# Mutating a nanobody against a DbpA RNA binding domain

The target is a DbpA RNA binding domain-containing protein from Lactobacillales.

Target sequence: MYFNGGKKKKLRAGDFVGTLTSIRDVSADDIGIITIQENVTYIEILNGKGPYVISEMQNRTVKGKTLKVRKARK

Starting nanobody, numbered sequentially along the chain: QVQLQESGGGSVQAGGSLTLSCAASGYTFSSFSMGWFRQAPGKENEGVAAINSSGSITTYADSVKGRFTISRDNAKDTVYLRMNSLKPEDTAIYYCASWGYDPSIGGPAFYWGQGTQVTVSS

The two are predicted to dock like this:
């Protein structure tokens, strides 16, 4: 999964974990590698839940910020 | 107090091997997922490997697949990263991290270690 925000928006891994695990049927065990860069964040979603999480994120914020969320190509 | 302490870093020649360890304390380690991350000077932080709470699911960055192995021992509250066929590009500070639900704070948590240096010489 790709998010169009990272360190420059003051986003940390805990902020993403907190938001993602607030989604029904998503737990920390569904979250794989978390990579937070200056302007982007990549998070691996496991157990086939990637499309579900992308859909659920369309109406959610991370640390109060609305981010673009999509399937990561890279 | 929650603590993640990495060890096993050092200097090695290209093609060599190292195994990193991360000892956890102050929380229920066996209920948390774990991962290894690295940051080289002048580069972005990158995720290297992750393992779920039971150890049944592991994932790796493409750059380390086939060379690195993550494992955990929940009886010892420790996660490991076995690194083989090391390359100069693997030179970085390596951090362990842990994420899950922590009942003692009543919510989701993400914990980081202090880091251990790995240097691979050509």
């Amino acid at each position: 999964m790709y998010f169009n925000g990272g360190k420059k928006k003051k986003l940390r891994a805990g902020d993403f974990v907190g938001t993602l695990t607030s989604i029904r049927d998503v737990s920390a065990d569904d979250i794989g590698i978390i990579t937070i860069q200056e302007n982007v964040t990549y998070i691996e979603i496991l157990n086939g839940k990637g499309p579900y999480v992308i859909s659920e994120m369309q109406n959610r914020t991370v640390k109060g910020k609305t981010l673009k969320v999509r399937k990561a190509r890279k | 107090q929650v603590q993640l302490q990495e060890s096993g870093g050092g200097s090695v020649q290209a093609g060599g091997s190292l195994t990193l360890s991360c000892a956890a304390s102050g929380y229920t380690f066996s209920s948390f997922s774990m991962g290894w991350f690295r940051q080289a000077p002048g580069k972005e932080n990158e995720g290297v490997a992750a393992i779920n709470s039971s150890g049944s699911i592991t994932t790796y960055a493409d750059s380390v697949k086939g060379r690195f192995t993550i494992s955990r021992d929940n009886a010892k509250d420790t996660v490991y990263l076995r690194m083989n066929s090391l390359k100069p590009e693997d030179t970085a500070i390596y951090y362990c991290a842990s994420w899950g639900y922590d009942p003692s704070i009543g919510g989701p948590a993400f914990y980081w270690g202090q880091g251990t240096q790995v240097t691979v010489s050509s």

Every structure and binding effect described here is a computed prediction, and none has been measured.

## Round 1: S33H

Q: Judge the S33H variant: does predicted binding drop relative to its parent, the best design so far?

A: Yes, sharply. The binder's S33, in CDR1, hydrogen-bonds to target D29 and the backbone of target A28. With histidine, no reliable complex emerges, perhaps because the ring is too large for a spot so near the target's backbone.

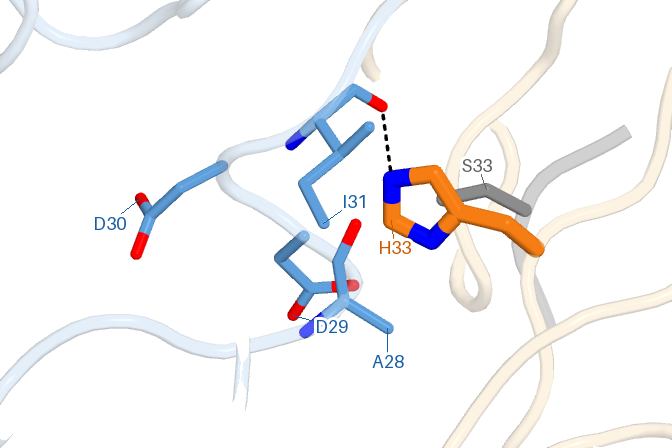
S33H beside target A28, D29 and I31, with the old side chain gray, the new one orange and the target's residues blue. In every panel, a dashed line is a polar contact in that particular model; the text goes by what most predictions agree on, which may be fewer bonds.

## Round 2: S33Y, P108A, F110Y

Q: If the binder carried S33Y, P108A and F110Y, would its predicted binding get stronger?

A: No, it would weaken greatly, leaving no dependable pose. In the parent, CDR3's P108 rests on target G18, and F110 on target A13, G14 and I34. Adding a hydroxyl to that nonpolar contact could hurt, as could another ring at binder position 33, but the effects cannot be separated.

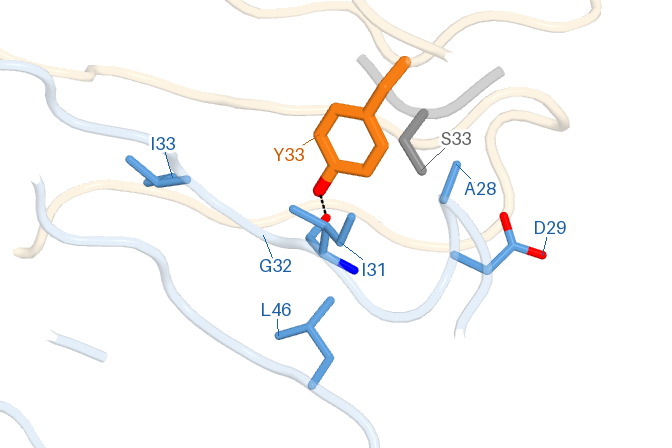
S33Y near target A28, D29, I31 and G32.

## Round 3: S53K, W99Y

Q: Are S53K and W99Y tolerated without loss of predicted affinity?

A: Yes, it even improves, and this variant becomes the parent. In CDR3, tyrosine keeps tryptophan's packing against target V17, A28, I31 and I34, though not G32, while the backbone hydrogen bonds shift from target A28 and I31 to I31 and G32. In CDR2, K53 leans on target D29, where serine made hydrogen bonds, and binder S33 also loses its bond to that side chain. Tyrosine may fit better, and lysine may suit the acidic neighbor, but neither is tested alone here.

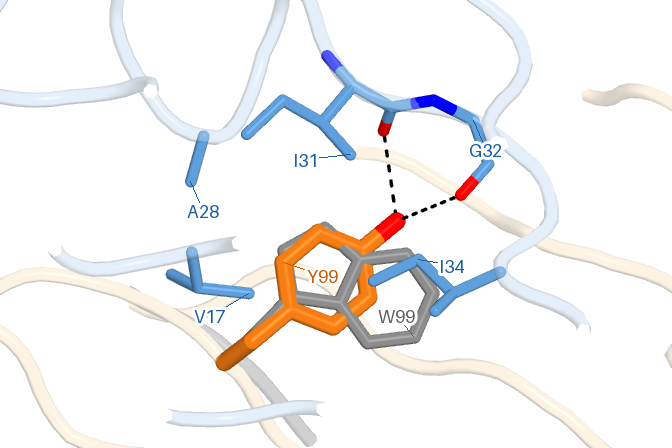
W99Y among target V17, A28, I31, G32 and I34.

## Round 4: T59M, Y99W, G100F

Q: Judge the variant with T59M, Y99W and G100F: does computed binding drop?

A: Yes, steeply, and the binder cannot be placed with confidence. The parent's T59, in CDR2, touches target I33 and hydrogen-bonds to target E44, a bond methionine's side chain cannot donate. Binder G100, which only grazes target A28, gains a large ring. Since the starting design docks with W99, the other mutations are the likelier causes.

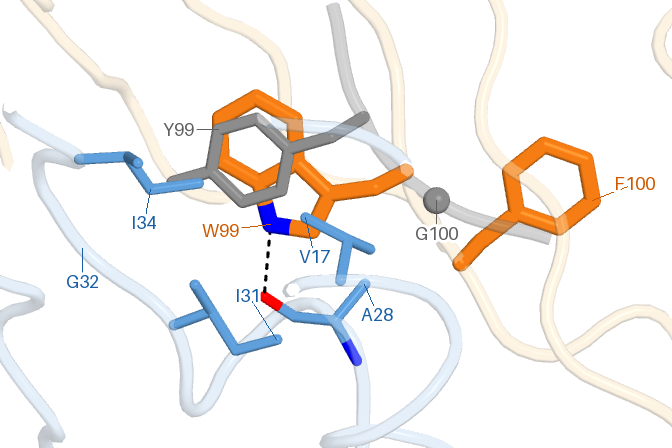
Y99W and G100F near target V17, A28, I31 and I34.

## Round 5: K53R, T58A, Y99W

Q: If the binder carried K53R, T58A and Y99W, would its modelled binding get stronger?

A: No, it would weaken instead. R53 gains a salt bridge and a backbone hydrogen bond with target D29, but W99 lacks tyrosine's bond to the backbone of target G32. Binder position 58 makes no lasting contact either way. Elsewhere, binder S33 gains packing on target A28, while binder E44 and T59 lose theirs on target E38 and I33, respectively. No single mutation can be blamed.

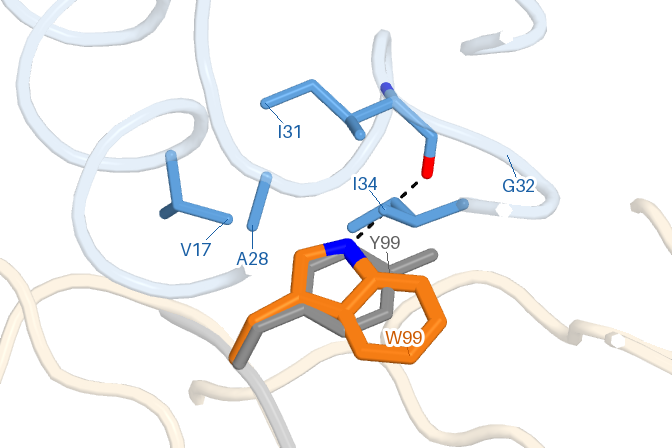
Y99W among target V17, A28, I31, G32 and I34.

## Round 6: G100Y

Q: Is G100Y tolerated without loss of predicted affinity?

A: No, the loss is large, and no credible pose remains. The binder's G100 merely brushes target A28, yet that does not mean there is space to fill. A ring may crowd the interface, or CDR3 may need glycine's flexibility. Either reading also fits round 4.

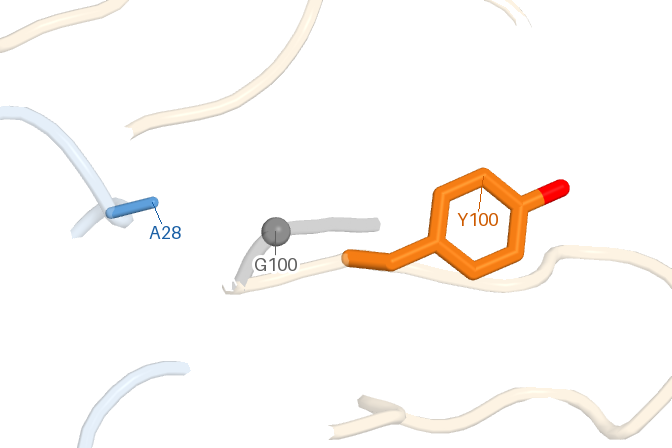
G100Y beside target A28, with the variant laid onto the parent's pose.

## Round 7: S33T

Q: Judge the S33T variant: does predicted binding drop?

A: Yes, it drops. Threonine keeps serine's hydrogen bond to the backbone of target A28 and gains no contact, so the contacts do not explain the decline. Its extra methyl group may sit awkwardly among this parent's neighboring side chains.

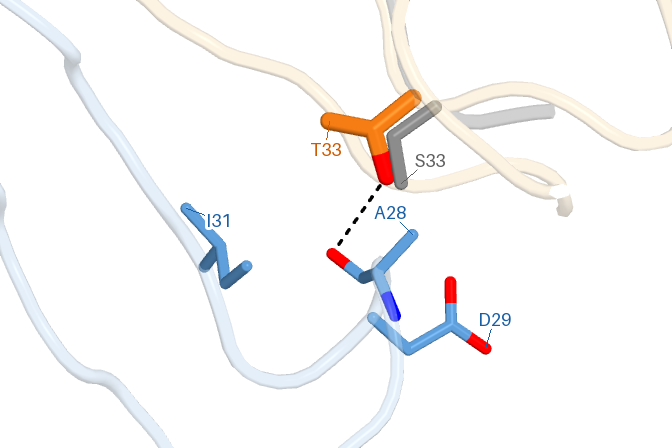
S33T beside target A28, D29 and I31.

## Round 8: S33F, N52D, Y99K

Q: If the binder carried S33F, N52D and Y99K, would its computed binding get stronger?

A: No, it would be far weaker, with no trustworthy complex. F33 lacks the hydroxyl that bonds to target A28. In CDR2, D52 brings negative charge to where asparagine touches target D29. K99 replaces a ring with a charged chain on the hydrophobic patch around target V17, I31 and I34. Any of these could contribute.

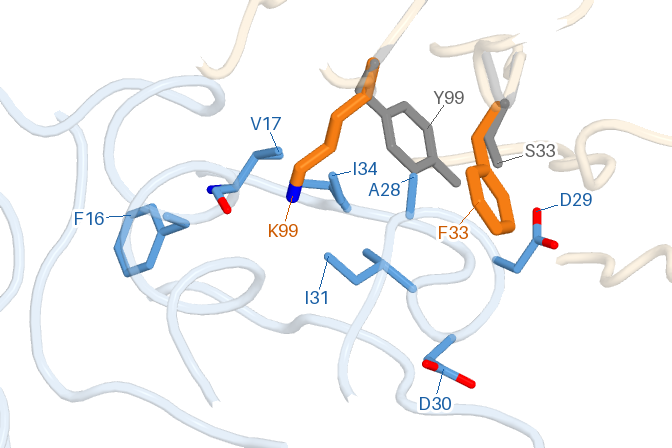
Y99K and S33F near target V17, A28, D29 and I31, with the variant laid onto the parent's pose.

## Round 9: S33I, T59I

Q: Are S33I and T59I tolerated without loss of modelled affinity?

A: No, it falls a long way, and the docking becomes uncertain. Each mutation replaces a small hydroxyl side chain with a larger hydrocarbon. I33 in the binder cannot donate serine's bond to target A28, nor I59 threonine's to target E44. These positions probably need polarity, though their shares of the loss are unknown.

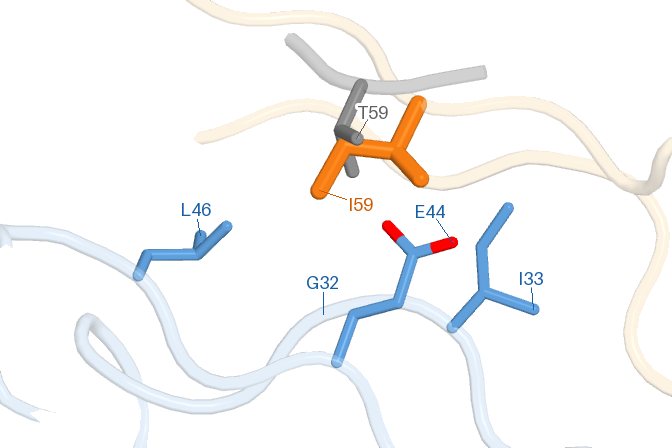
T59I near target G32, I33, E44 and L46.

## Round 10: N52D, P108A

Q: Judge the variant with N52D and P108A: does predicted binding drop?

A: No, it holds about steady, and the parent stays. D52 sits near the like charge of target D29, but binder K53 now forms a salt bridge with that residue, possibly offsetting the repulsion. A108 touches target V17 where proline touched G18. This suggests that other mutations drove the losses in rounds 2 and 8.

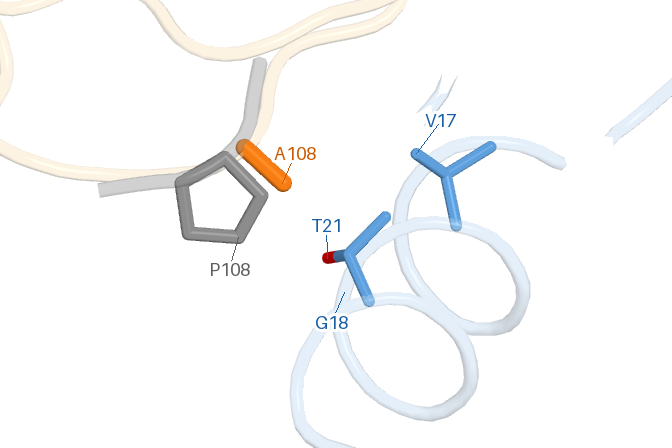
P108A near target V17, G18 and T21.

## Round 11: K53R

Q: If the binder carried K53R alone, would its predicted binding get stronger?

A: No, it would weaken. Arginine retains lysine's packing on target D29 and adds a salt bridge and a backbone hydrogen bond, so the contacts offer no explanation. An attractive charge pair does not guarantee a better design.

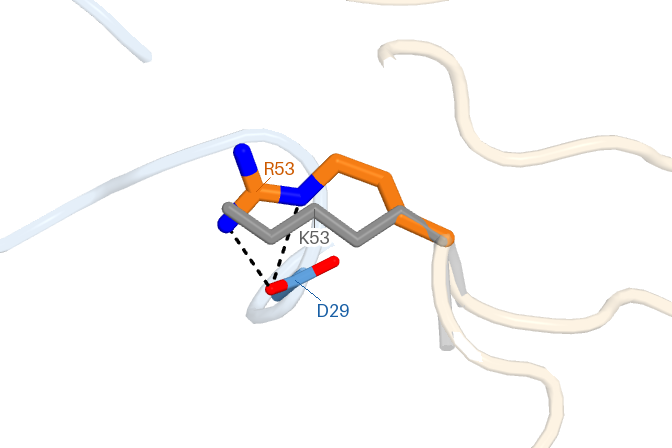
K53R beside target D29.

## Round 12: N52Y, P108H, A109S

Q: Are N52Y, P108H and A109S tolerated without loss of computed affinity?

A: No, much of it is lost, along with any convincing pose. Aromatic rings replace binder N52, against target D29, and binder P108, against the helix at target G18. Binder A109, which only skims target V17, turns polar. Crowding is plausible, since smaller changes at 52 and 108 are tolerated, but the culprit is not isolated.

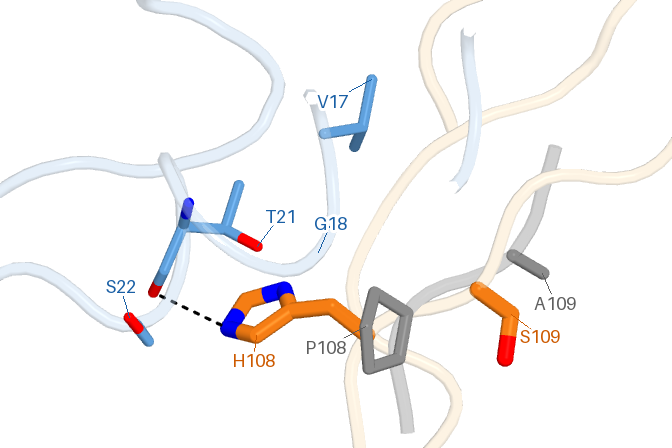
P108H and A109S near target V17, G18, T21 and S22.

## Round 13: S56G

Q: Judge the S56G variant: does modelled binding drop?

A: No, it stays about level, and the parent is kept. Neither serine nor glycine at this CDR2 position has a persistent contact with the target, so the hydroxyl appears dispensable.

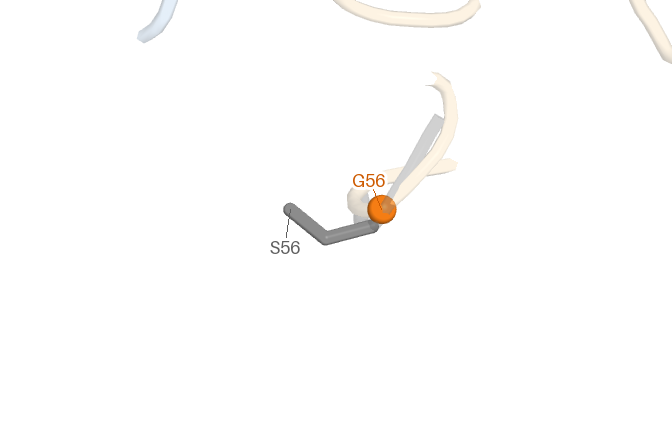
S56G, with no target residue close enough to be drawn.

## Round 14: N52L, A109F

Q: If the binder carried N52L and A109F, would its predicted binding get stronger?

A: No, it would decline. L52 still touches target D29 and also reaches target L46, while binder P108 picks up target G14. However, F109 finds no stable partner, and binder S33 loses its hydrogen bond to the backbone of target A28. The added packing may not repay that loss.

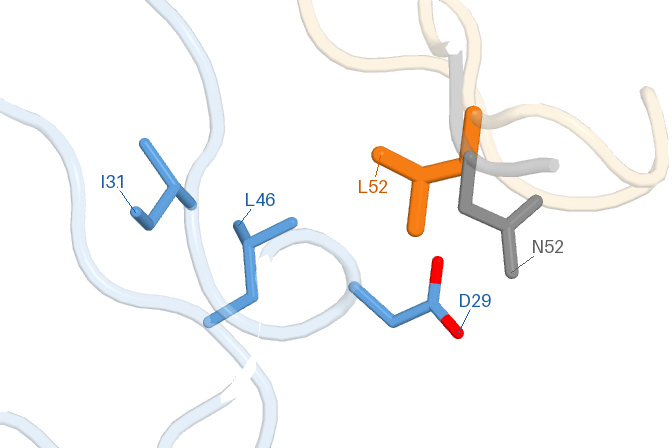
N52L near target D29, I31 and L46.

## Round 15: S33T, N52S, I57S

Q: Are S33T, N52S and I57S tolerated without loss of predicted affinity?

A: Yes, it improves, making this the new parent. T33 now nestles against target A28 and hydrogen-bonds to the backbones of A28 and D29 and to D29's side chain. S52 still touches D29, while S57 gives up isoleucine's faint contacts with target D29, L46 and N47.

Elsewhere, binder K53 gains a backbone bond to D29, and binder T59 reaches target L46. In the framework, G47 trades its bond to target T35 for a backbone pairing with target I34, and binder E44 loses its packing and bond with target E38. S33T alone is unfavorable in round 7, so the smaller CDR2 residues may be giving threonine room.

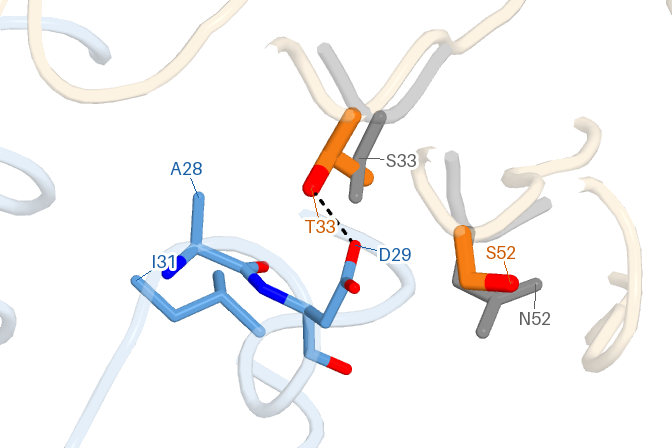
S33T and N52S beside target A28, D29 and I31.

## Round 16: T59A, Y99P

Q: Judge the variant with T59A and Y99P: does computed binding drop?

A: Yes, heavily, with no reliable arrangement left. The parent's T59 lies against target G32, I33, E44 and L46 and hydrogen-bonds to that glutamate, which alanine's methyl cannot do. Proline removes the aromatic ring resting on target V17, A28 and I31 and constrains CDR3. Either change could be enough.

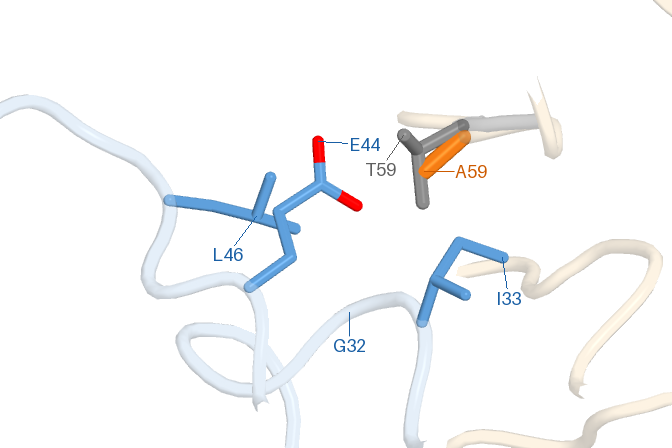
T59A near target G32, I33, E44 and L46, with the variant laid onto the parent's pose.

## Round 17: S31L

Q: If the binder carried S31L, would its predicted binding get stronger?

A: Yes, it would, and this variant takes over as parent. Neither residue at this CDR1 position keeps in touch with the target, so contacts do not explain the gain. An indirect effect on the loop's shape is possible.

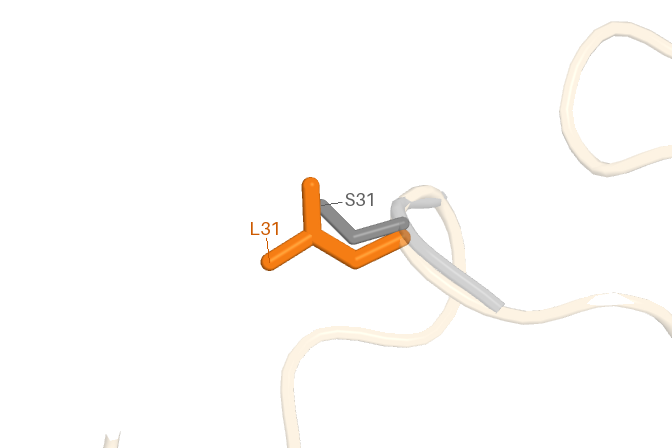
S31L, with no target residue close enough to be drawn.

## Round 18: T33M, K53S, F110M

Q: Are T33M, K53S and F110M tolerated without loss of modelled affinity?

A: No, the loss is severe, and the binder finds no dependable placement. M33 removes the hydroxyl facing target A28 and D29, and M110 removes the ring covering target A13, G14 and V17. Binder K53 bonds to D29 through its backbone, which serine also does in the starting design. The methionines are therefore the stronger suspects.

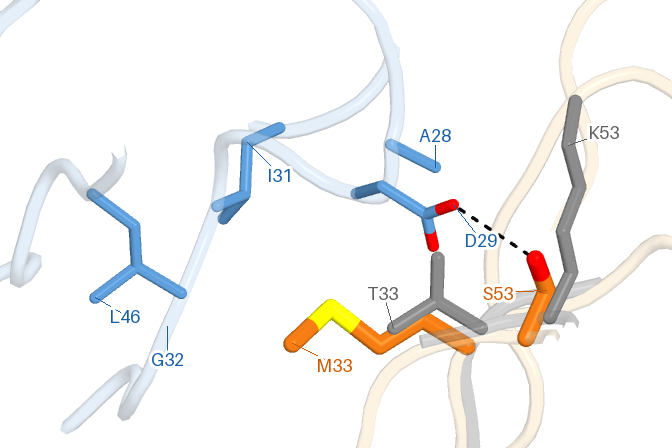
T33M and K53S near target A28, D29, I31 and G32.

## Round 19: Y99W

Q: Judge the Y99W variant: does predicted binding drop?

A: Yes, it drops, so the parent stands. Tryptophan still lies against target V17 and A28, and binder K53 gains packing on target D29. But W99 loses contact with target I31 and bonds to the backbone of A28 in place of I31 and G32. This isolated swap suggests that tyrosine's size and hydroxyl suit the site better, consistent with rounds 3 and 5.

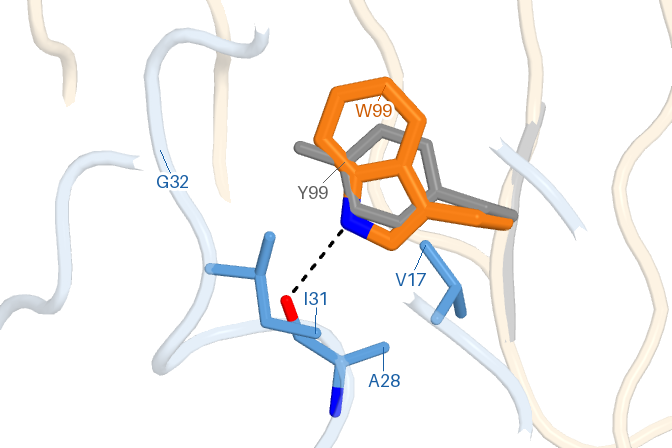
Y99W among target V17, A28, I31 and G32.

## The best design

The best design comes from round 17 and carries S31L, S33T, N52S, S53K, I57S and W99Y. It is predicted to bind far better than the start, with a confidently modelled interface.

Final sequence: QVQLQESGGGSVQAGGSLTLSCAASGYTFSLFTMGWFRQAPGKENEGVAAISKSGSSTTYADSVKGRFTISRDNAKDTVYLRMNSLKPEDTAIYYCASYGYDPSIGGPAFYWGQGTQVTVSS

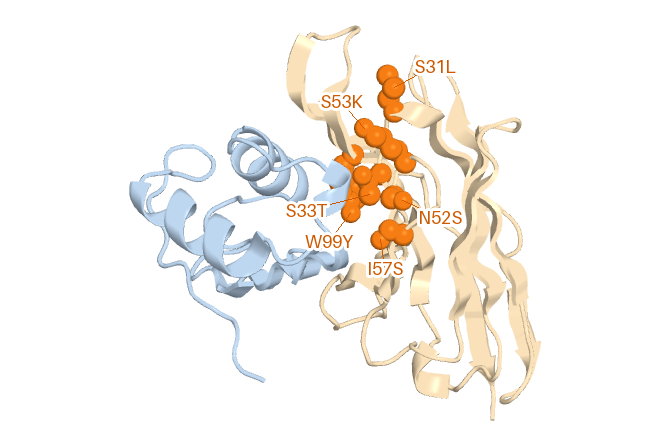
The whole final complex, with the target pale blue, the binder pale orange and the side chains that differ from the start as orange spheres.

## What this target wants from a binder

Around target A28 and D29, the predictions favor a small hydroxyl side chain at binder position 33: serine, or threonine when accompanied by S52 and S57. Lysine is preferred to arginine at binder position 53. At 59 they favor threonine, which bonds to target E44 while packing against target G32, I33 and L46.

On the target's nonpolar surface, they favor tyrosine at binder position 99, covering target V17, A28 and I31 and bonding to the backbone of I31 and G32. The best design also keeps F110 over target A13, G14 and V17, although F110 is never changed alone. Its framework F37 and G47 hold target I34, and its E44 pairs with target K7, but these positions are untested. Leucine at binder position 31 helps for reasons the contacts do not reveal.

The predictions argue against larger side chains at binder position 33 and rings at 100. Less certainly, because those mutations come in combinations, they disfavor losing the hydroxyl at 59, losing the aromatic ring at 99, or adding bulk at 52, 108 and 109.